# Gripping a Charged Helical Face: Antibody Substitutions on an Integrase Domain

How does an antibody hold a surface built mostly of helices, where lysines and acids crowd around a few greasy side chains? The binder must answer charge with charge, cover the greasy spots, and fit closely enough to do both.

The target is the N-terminal SAM-like domain of a phage integrase from Thomasclavelia cocleata. Its site offers I43, M46, F50, Y59 and L63 for hydrophobic contact, the bases K36, R45, K54, K65 and K67, and the acids D58 and E62. Every structure and outcome here is computed; nothing has been tested at the bench.

Target sequence: MVFKNILNEVYYEYMEYEGKQVRGYNTIVYYENTMKNYIENSIGRMKIRFIKYKQLQDYFNELEKNKSHTTAVNAKKVIFATL

Starting antibody, heavy and light variable domains: VH: QVQLPESGPRLVKPSETLSLTCSVSGESIDSILYWWTWIRQHPGKGLEWIGNILSGVSPVYSPSLKTRLTISIDTSKNQFYLRLNSATAADTAVYYCARFPPPGLESPENPRRGPVWGQGTTVTVSS VL: DIVMTQSPLSLPVTPGEPASISCRSSQSLLRSNGDTYLDWYLQKPGQSPQLLIYLVSNRASGVPDRFSGSGSGTYFTLKISRVEAEDVGVYYCMQRTEFPWTFGQGTKVEIK

Co-folded model of the target and the binder:
């Protein structure tokens, strides 16, 4: 069994197995944009077992303040799809 | 208030390892609201990004330095580190540690959330 | 790598007069979220760089109104409406659109 350590790796495995198979085109576009713009080169590089729930809450709260509620919700959906 | 003093040897011999420490105070380095960053400035030249790290390890390195470069973090000491192997005279520079908000976290309403730079430390690579 | 090119590299100014610095990128700095990741920094003599402008046109906290940024795509401008003596130093544009992060060469602003 290969242990997946990094959020990015788990997300892309999820998209290959399930996400693209069960999601509509517009949702896939939202997920891919959210990954590229906010997650992939930041929190997505973290090892999943070291990500604390408080860190996530702080991240989502700041993202909502600085961008929008919709952006924060999309980031939650992408991140929690991998957890 | 957040401070990021750099420390380490100011003189490094050619072929040896350049090692620096950034000691973060006023904030936990465990915060994922920031990239923890090394940047250097060569004598009479501009700024060069070296690399970024977040808590939990997955550093991003400048391609030009990647083969010699290690950036690491110790959350228990609230510090992050730069190691650059096989130093040459071209590595002589002022080295800054810094934090940068990732995309989406650039907060105009909260000045305490913006980028912060250390004061810089000069490292000379010379025999 | 995105190459950032500043012009001019040396800018002697008279206090009270306007100044303008341009920055060109080798490719668009626009991301699909609609933001353009171009920042401006000032490094005063003997100091660390300090953020002036982020995301093209937003002034950082505490930065005077005389500083403004504009531009889109691959061409950007920093303007100082009335230069003051405290504005001397080296100005850098920086892109954060993709790694590696890159800076312009710097523009040295000095009183003539």
């Amino acid at each position: 069994m290969v242990f997946k350590n990094i959020l990015n790796e788990v997300y892309y495995e999820y998209m290959e197995y399930e996400g693209k198979q069960v999601r509509g085109y517009n949702t896939i576009v939202y997920y891919e944009n959210t990954m590229k713009n906010y997650i992939e080169n930041s929190i997505g590089r973290m090892k999943i077992r070291f990500i604390k729930y408080k860190q996530l809450q702080d991240y989502f709260n700041e993202l909502e303040k600085n961008k929008s509620h919709t952006t924060a919700v999309n980031a939650k959906k992408v991140i929690f799809a991998t957890l | 208030q957040v401070q990021l003093p750099e420390s380490g040897p100011r003189l490094v011999k050619p072929s040896e390892t350049l090692s620096l420490t950034c000691s973060v105070s006023g904030e936990s380095i465990d915060s994922i609201l920031y990239w923890w960053t090394w940047i250097r400035q060569h004598p009479g030249k501009g700024l060069e990004w070296i690399g970024n790290i977040l808590s939990g390890v997955s550093p991003v390195y400048s391609p030009s330095l990647k083969t010699r470069l290690t950036i690491s973090i110790d959350t228990s000491k609230n510090q992050f580190y730069l190691r650059l192997n096989s130093a040459t005279a071209a590595d002589t520079a002022v080295y800054y540690c810094a934090r940068f908000p990732p995309p989406g976290l650039e907060s105009p309403e909260n000045p305490r959330r913006g980028p912060v730079w250390g004061q810089g430390t000069t490292v000379t690579v010379s025999s | 790598d995105i190459v950032m090119t500043q012009s001019p590299l040396s800018l002697p100014v008279t206090p009270g007069e306007p100044a303008s610095i341009s920055c060109r990128s080798s490719q668009s700095l626009l991301r699909s979220n609609g933001d353009t990741y171009l920042d401006w920094y000032l490094q005063k003599p003997g100091q660390s760089p300090q953020l002036l402008i982020y995301l093209v046109s937003n002034r950082a906290s505490g930065v005077p109104d005389r500083f403004s940024g504009s531009g889109s795509g691959t061409y950007f401008t920093l303007k100082i409406s009335r230069v003051e003596a405290e504005d001397v130093g080296v100005y850098y544009c920086m892109q954060r659109t993709e790694f590696p992060w890159t800076f312009g060469q710097g523009t040295k602003v000095e009183i003539k």

H: and L: mark the binder's heavy and light chains, numbered sequentially; residues without a prefix belong to the target. The reference is the best design so far.

## H:I32→Q/H:W35→Y

Would the H:I32→Q/H:W35→Y variant hurt the binder's grip on the target?

Prediction: Yes, it would weaken binding. Both residues sit in CDR-H1. In the reference, H:I32 nestles among I43, M46, Q55 and Y59, while H:W35 covers N41, S42 and R45 and hydrogen-bonds to the backbone of N41. The model finds no dependable placement for the variant, so its new contacts can't be read. One inference is that polar Q suits that greasy pocket poorly. The reference stays.

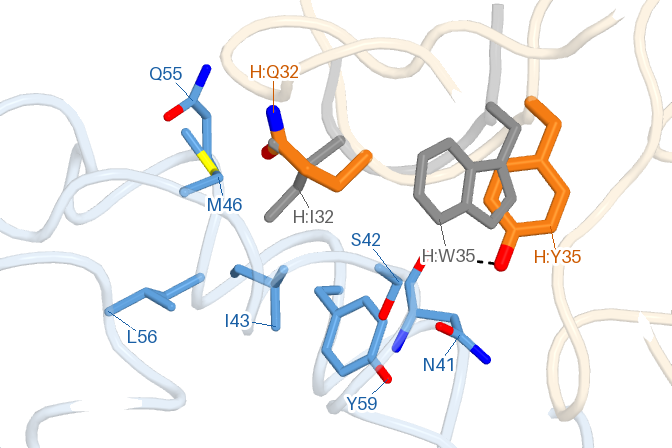
Old side chains in gray and new ones in orange for H:I32→Q/H:W35→Y, with target residues including I43, M46 and Y59 in blue. The close-ups each come from a single predicted structure, whose polar contacts are dashed; a bond that most other predictions lack is treated as absent in the text.

## H:S55→Y/H:E109→K

Assuming the H:S55→Y/H:E109→K variant were built, would it beat the reference at binding the target?

Prediction: Probably not; it would fall short. H:S55, in CDR-H2, only grazes M46, and H:E109, in CDR-H3, has no lasting contact. Little is given up, yet the variant has no reliable modelled pose, so the contacts don't explain the loss. The reference stays.

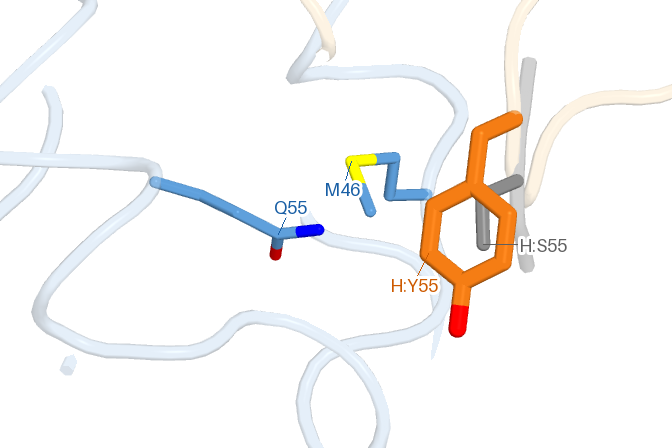
H:S55→Y beside target residues M46 and Q55.

## H:L105→V/L:R31→K

What happens to binding in the H:L105→V/L:R31→K variant?

Prediction: It likely stays put. In CDR-H3, H:L105 lies against Y59, E62 and L63; V keeps only Y59, but its backbone gains a hydrogen bond to N66. In CDR-L1, L:R31 gives up its bond to the backbone of K36, and L:K31 rests on N37 instead. Gains and losses may roughly cancel. The substitutions are not carried forward.

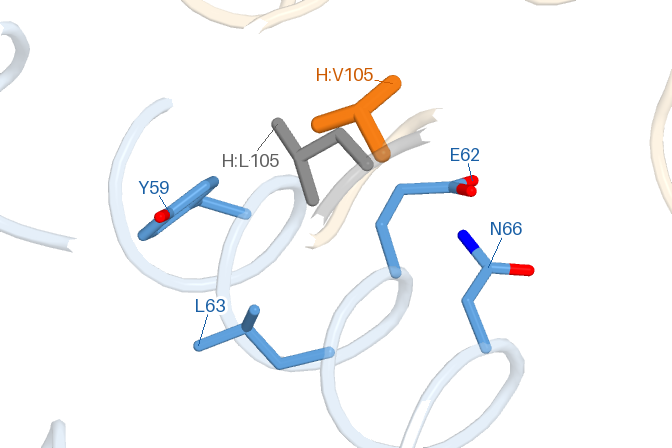
H:L105→V beside target residues Y59, E62, L63 and N66.

## H:P59→I/L:F99→D

If H:P59→I/L:F99→D were the only difference from the reference, would binding remain the same?

Prediction: No, it would decrease sharply. H:P59, in CDR-H2, lightly brushes R45, and L:F99, in CDR-L3, lies against N41. No trustworthy pose emerges for the variant. Trading F for D removes a broad aromatic surface, which may matter, but the pair can't be separated. The reference stays.

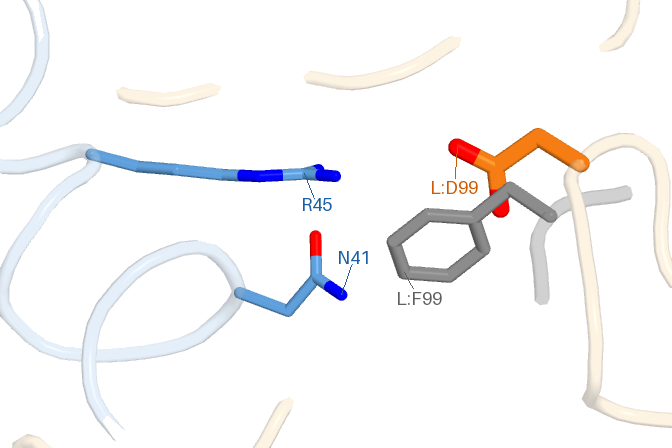
L:F99→D beside target residues N41 and R45.

## H:I32→S/H:V57→A

Would the H:I32→S/H:V57→A variant hurt the binder's grip on the target?

Prediction: No, it would improve it, and by a large margin. H:S32 makes no steady contact, giving up everything I held. But its CDR-H1 neighbor H:L33 now reaches I43 and Y59, leaving E62. In CDR-H2, H:A57 settles against R45 and M46, where V merely grazed R45, and the backbone of H:G56 bonds to that of K47. Perhaps smaller side chains let the loops sit closer. Both substitutions join the reference.

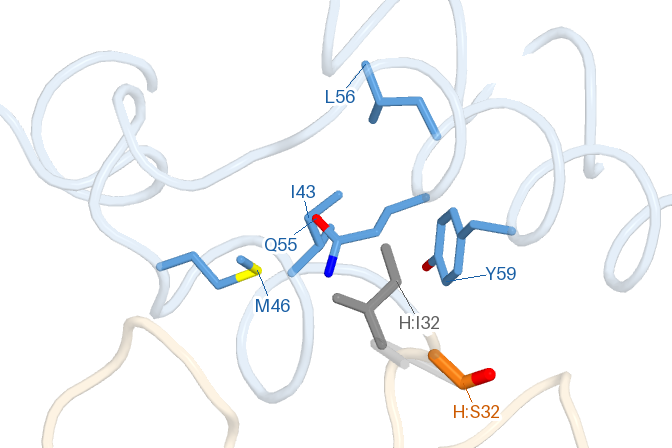
H:I32→S beside target residues I43, M46, Q55, L56 and Y59.

## H:A57→I/L:F99→Y

Assuming the H:A57→I/L:F99→Y variant were built, would it beat the reference at binding the target?

Prediction: Probably not; it would fall far short. H:A57 touches R45 and M46, and L:F99 touches N41. The variant yields no dependable pose. Bulky I may be too large for the space that A fills, though Y arrives with it and could share the blame. The reference stays.

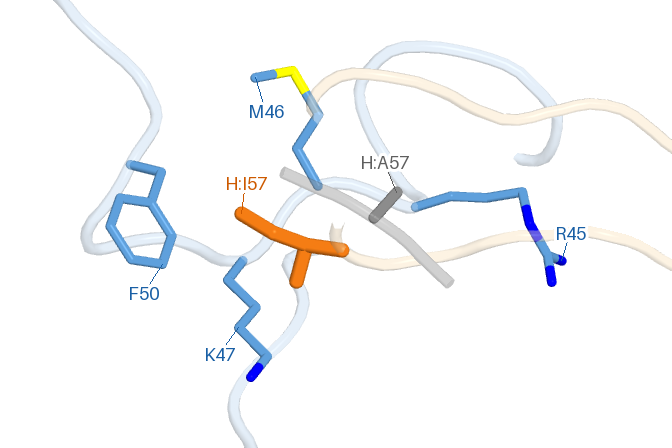
H:A57→I beside target residues R45, M46, K47 and F50.

## H:L105→V/L:R31→K on the new reference

What happens to binding when the H:L105→V/L:R31→K variant is made in this changed background?

Prediction: It likely goes up. This time H:V105 keeps both of L's contacts, Y59 and E62, and again adds a backbone hydrogen bond to N66. L:K31 keeps the bond to the backbone of K36 but loses R's bond to N37. Elsewhere, H:S32 now bonds to D58. The same pair was neutral earlier, so its value seems to depend on the surrounding loops. Both substitutions are carried forward.

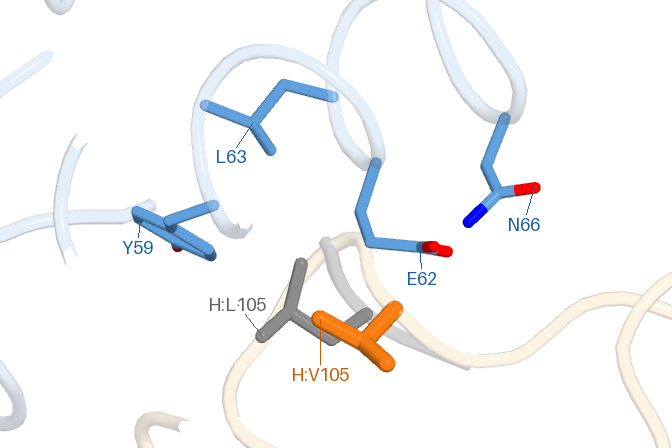
H:L105→V in the changed background, beside target residues Y59, E62, L63 and N66.

## H:S55→Y/H:E106→Q/H:E109→K

If H:S55→Y/H:E106→Q/H:E109→K were the only difference from the reference, would binding remain the same?

Prediction: No, it would increase. H:Y55 rests on M46 and F50, where S barely met M46; an aromatic ring plausibly suits that greasy pair. In CDR-H3, H:Q106 and H:K109 stay at the edge, near N66 and K65, as their predecessors did. H:D30 loses its salt bridge with K52, so the gain has a cost. No single substitution can claim the credit, but all three enter the reference.

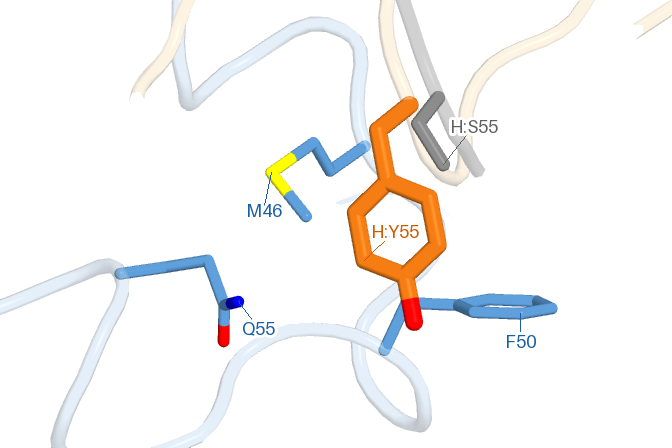
H:S55→Y beside target residues M46, F50 and Q55.

## H:N110→G/L:K31→W/L:N33→W

Would the H:N110→G/L:K31→W/L:N33→W variant hurt the binder's grip on the target?

Prediction: Yes, it would weaken binding. H:N110, in CDR-H3, hydrogen-bonds to E62 and lies on K65; G only skims K65 and N66. In CDR-L1, L:K31 loses its bond to the backbone of K36, and L:N33 its bond to Y38. The tryptophans rest on K36 and N33 instead. Added aromatic surface apparently doesn't repay the lost polar contacts. The reference stays.

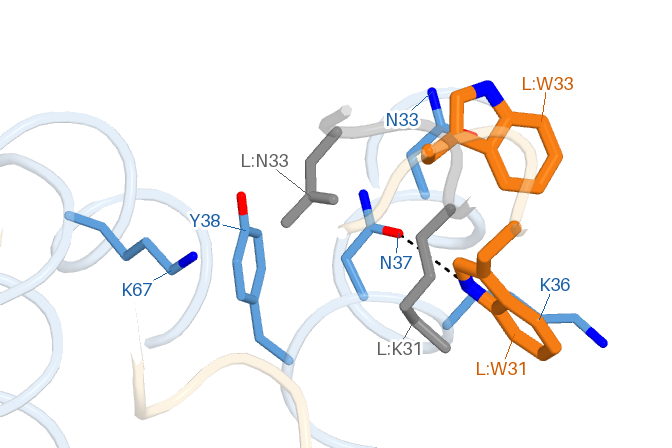
L:K31→W/L:N33→W beside target residues including N33, K36, N37 and Y38.

## H:K109→E/H:R113→L

Assuming the H:K109→E/H:R113→L variant were built, would it beat the reference at binding the target?

Prediction: Probably not; it would fall far short. In CDR-H3, H:R113 forms salt bridges with D58 and E62. L still leans on E62 but, being uncharged, cannot pair with either acid, a likely part of the loss. H:E109 loses even K's faint contact with K65. The reference stays.

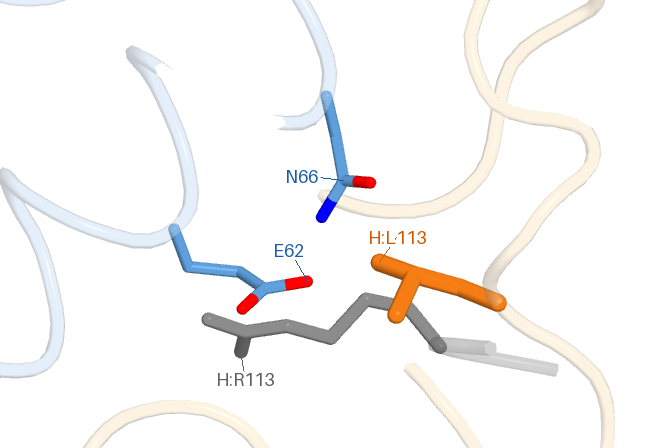
H:R113→L beside target residues E62 and N66, with the old binder laid onto the new pose.

## H:G104→T/L:N33→Q

What happens to binding in the H:G104→T/L:N33→Q variant?

Prediction: It likely goes down, and steeply. The backbone of H:G104, in CDR-H3, bonds to N66. T swaps that for a side-chain bond to the backbone of Y38 and contact with Y59 and L63. L:Q33 loses N's bond to Y38 and most of its hold on N37. T's new contacts look good alone, so the likelier cost is what shifts around them: H:S107 also loses its bond to N66. The reference stays.

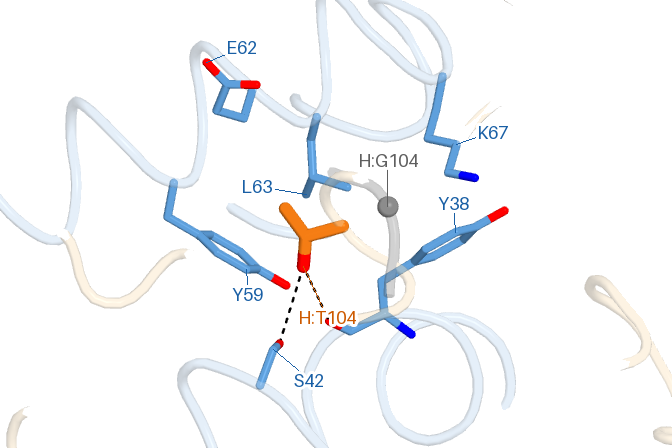
H:G104→T beside target residues including Y38, Y59 and L63.

## H:S32→N/H:P102→N/H:G104→L

If H:S32→N/H:P102→N/H:G104→L were the only difference from the reference, would binding remain the same?

Prediction: No, it would decrease sharply. H:N32 trades S's bond to D58 for one to the backbone of Q55, and touches M46 as well. H:N102, in CDR-H3, stays on S42 like P. H:L104 lies on Y38 but loses G's backbone bond to N66. Meanwhile H:L33 leaves I43 and Y59, and H:W35 loses its bond to N41. The larger side chains may push the loops out of place. The reference stays.

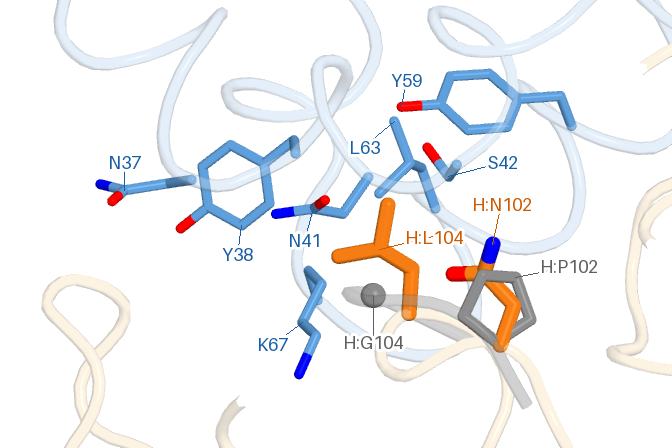
H:P102→N/H:G104→L beside target residues including Y38, S42 and Y59.

## H:D30→E/H:S31→G

Would the H:D30→E/H:S31→G variant hurt the binder's grip on the target?

Prediction: No, binding should hold steady. In CDR-H1, the backbone of H:D30 bonds to Q55. With E there, that contact vanishes, but the backbone of H:G31 makes the same bond. One contact replacing another may explain the tie. The reference stays.

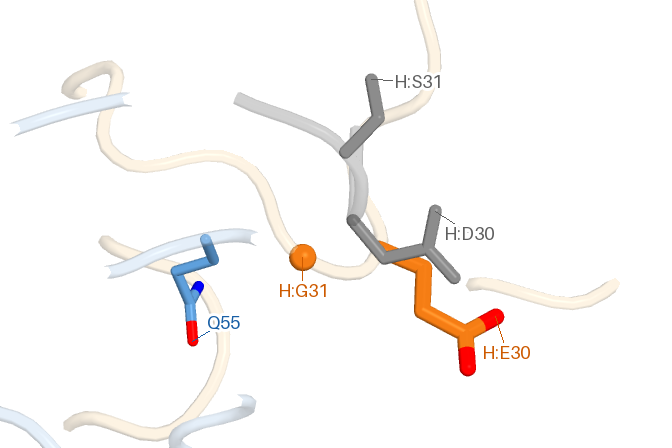
H:D30→E/H:S31→G beside target residue Q55, with the old binder laid onto the new pose.

## H:G56→M/H:N110→Y

Assuming the H:G56→M/H:N110→Y variant were built, would it beat the reference at binding the target?

Prediction: Probably not; it would fall far short. H:M56, in CDR-H2, keeps G's backbone bond to K47 and reaches F50, but H:Y55 loses F50, perhaps crowded out by the larger neighbor. H:Y110 stays on K65 without N's bond to E62. The reference stays.

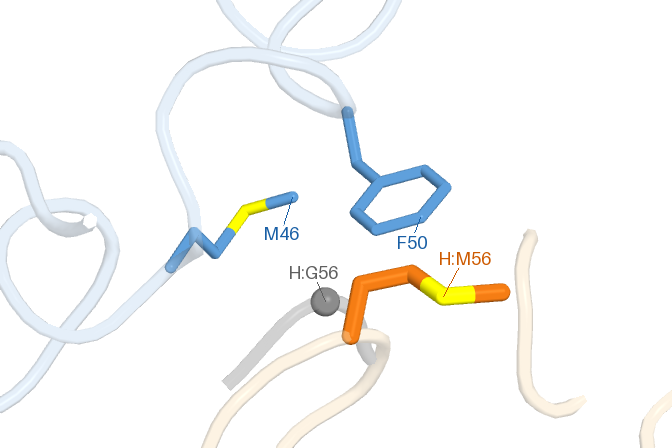
H:G56→M beside target residues M46 and F50.

## H:S31→D/H:N110→T

What happens to binding in the H:S31→D/H:N110→T variant?

Prediction: It likely stays put. H:D31 gains a salt bridge with K54, where S made only glancing contact. H:T110 gives up N's bond to E62 but forms one with N66 and still touches K65. T can hydrogen-bond as N does, which may be why little is lost. The reference stays.

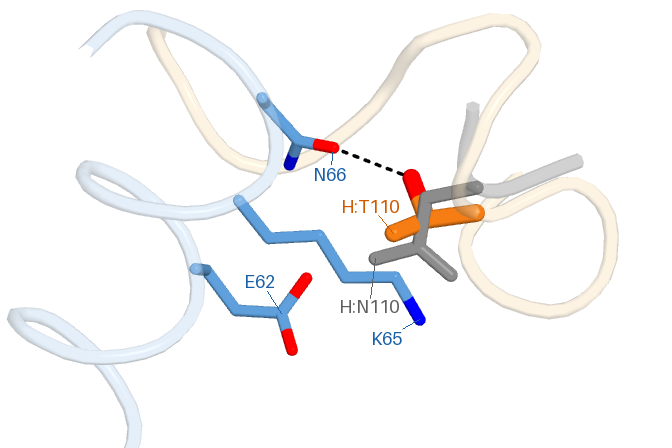
H:N110→T beside target residues E62, K65 and N66.

## H:N110→L/L:F99→E

If H:N110→L/L:F99→E were the only difference from the reference, would binding remain the same?

Prediction: No, it would decrease. H:L110 covers K65 and N66 but cannot hydrogen-bond to E62 through its side chain. L:F99 now lies on R45, and E replaces that contact with a salt bridge. Even this sensible charge pairing doesn't rescue the variant. The reference stays.

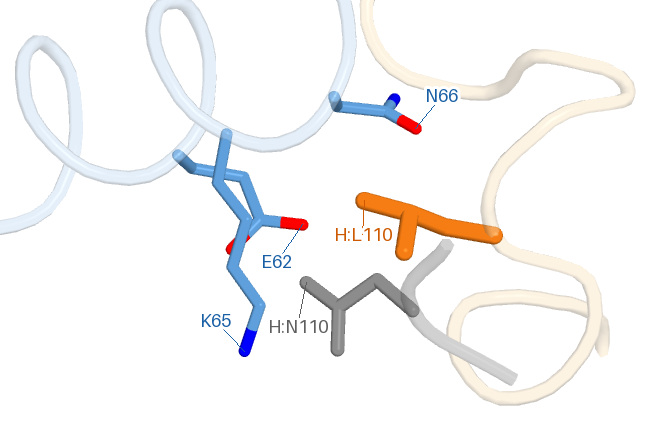
H:N110→L beside target residues E62, K65 and N66.

## H:Q106→E/H:N110→V/H:R113→F

Would the H:Q106→E/H:N110→V/H:R113→F variant hurt the binder's grip on the target?

Prediction: Yes, it would weaken binding. The backbone of H:E106 gains a bond to K67, but H:V110 loses N's bond to E62, and H:F113 loses R's salt bridges with D58 and E62, keeping only contact with E62. Neither V nor F carries a charge or polar group to replace them. The reference stays.

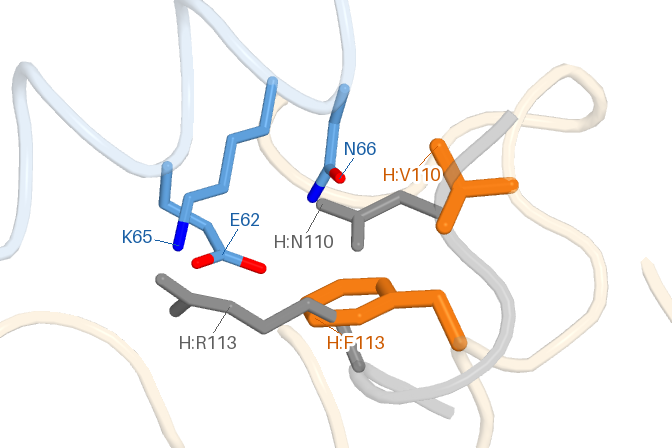
H:N110→V/H:R113→F beside target residues E62, K65 and N66, with the old binder laid onto the new pose.

## The design that remains

The overall best is the reference set by H:S55→Y/H:E106→Q/H:E109→K, which also carries H:I32→S, H:V57→A, H:L105→V and L:R31→K. It is predicted to bind far better than the starting antibody.

Final antibody, heavy and light variable domains: VH: QVQLPESGPRLVKPSETLSLTCSVSGESIDSSLYWWTWIRQHPGKGLEWIGNILYGASPVYSPSLKTRLTISIDTSKNQFYLRLNSATAADTAVYYCARFPPPGVQSPKNPRRGPVWGQGTTVTVSS VL: DIVMTQSPLSLPVTPGEPASISCRSSQSLLKSNGDTYLDWYLQKPGQSPQLLIYLVSNRASGVPDRFSGSGSGTYFTLKISRVEAEDVGVYYCMQRTEFPWTFGQGTKVEIK

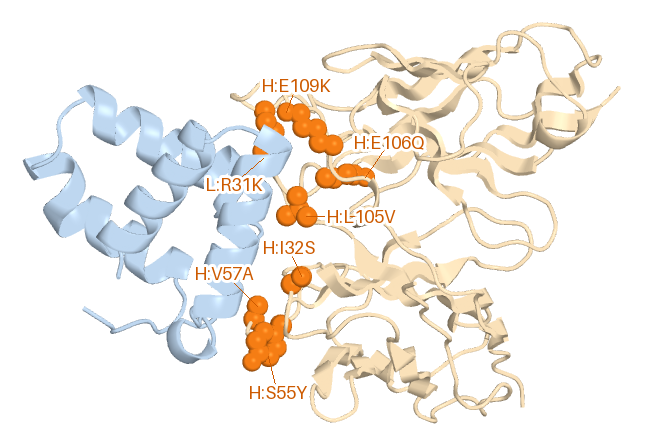
The whole final complex, with the target in pale blue, the binder in pale orange, and the side chains that differ from the start as orange spheres.

## What this target wants from a binder

The predictions favor small side chains where the heavy chain's first two loops press close: S at H:32, G at H:56 and A at H:57. Larger replacements there appear only in losing variants, always with partners. H:L33 and H:Y55 then supply the greasy contact, on I43 and Y59 and on M46 and F50. H:W35 holds N41 and R45, and its one replacement, Y, came in a losing pair.

In CDR-H3, the acids D58 and E62 call for a positive charge at H:113; L and F both came with losses. H:110 favors a compact side chain that hydrogen-bonds: N serves, T held even, and G, Y, L and V appeared only in weaker variants. G at H:104 looks worth keeping, since T and L both accompanied steep losses.

On the light chain, N at L:33 and K at L:31 suit the polar stretch around K36, N37 and Y38, while L:D35 pairs with K67 and was never varied. F at L:99 outlasted D, Y and E, though never in a test of its own.

What to avoid, then, is bulk in the tight loops and greasy side chains where the target offers charge. And because two sets of substitutions fared better in a changed background, an early failure deserves a second look.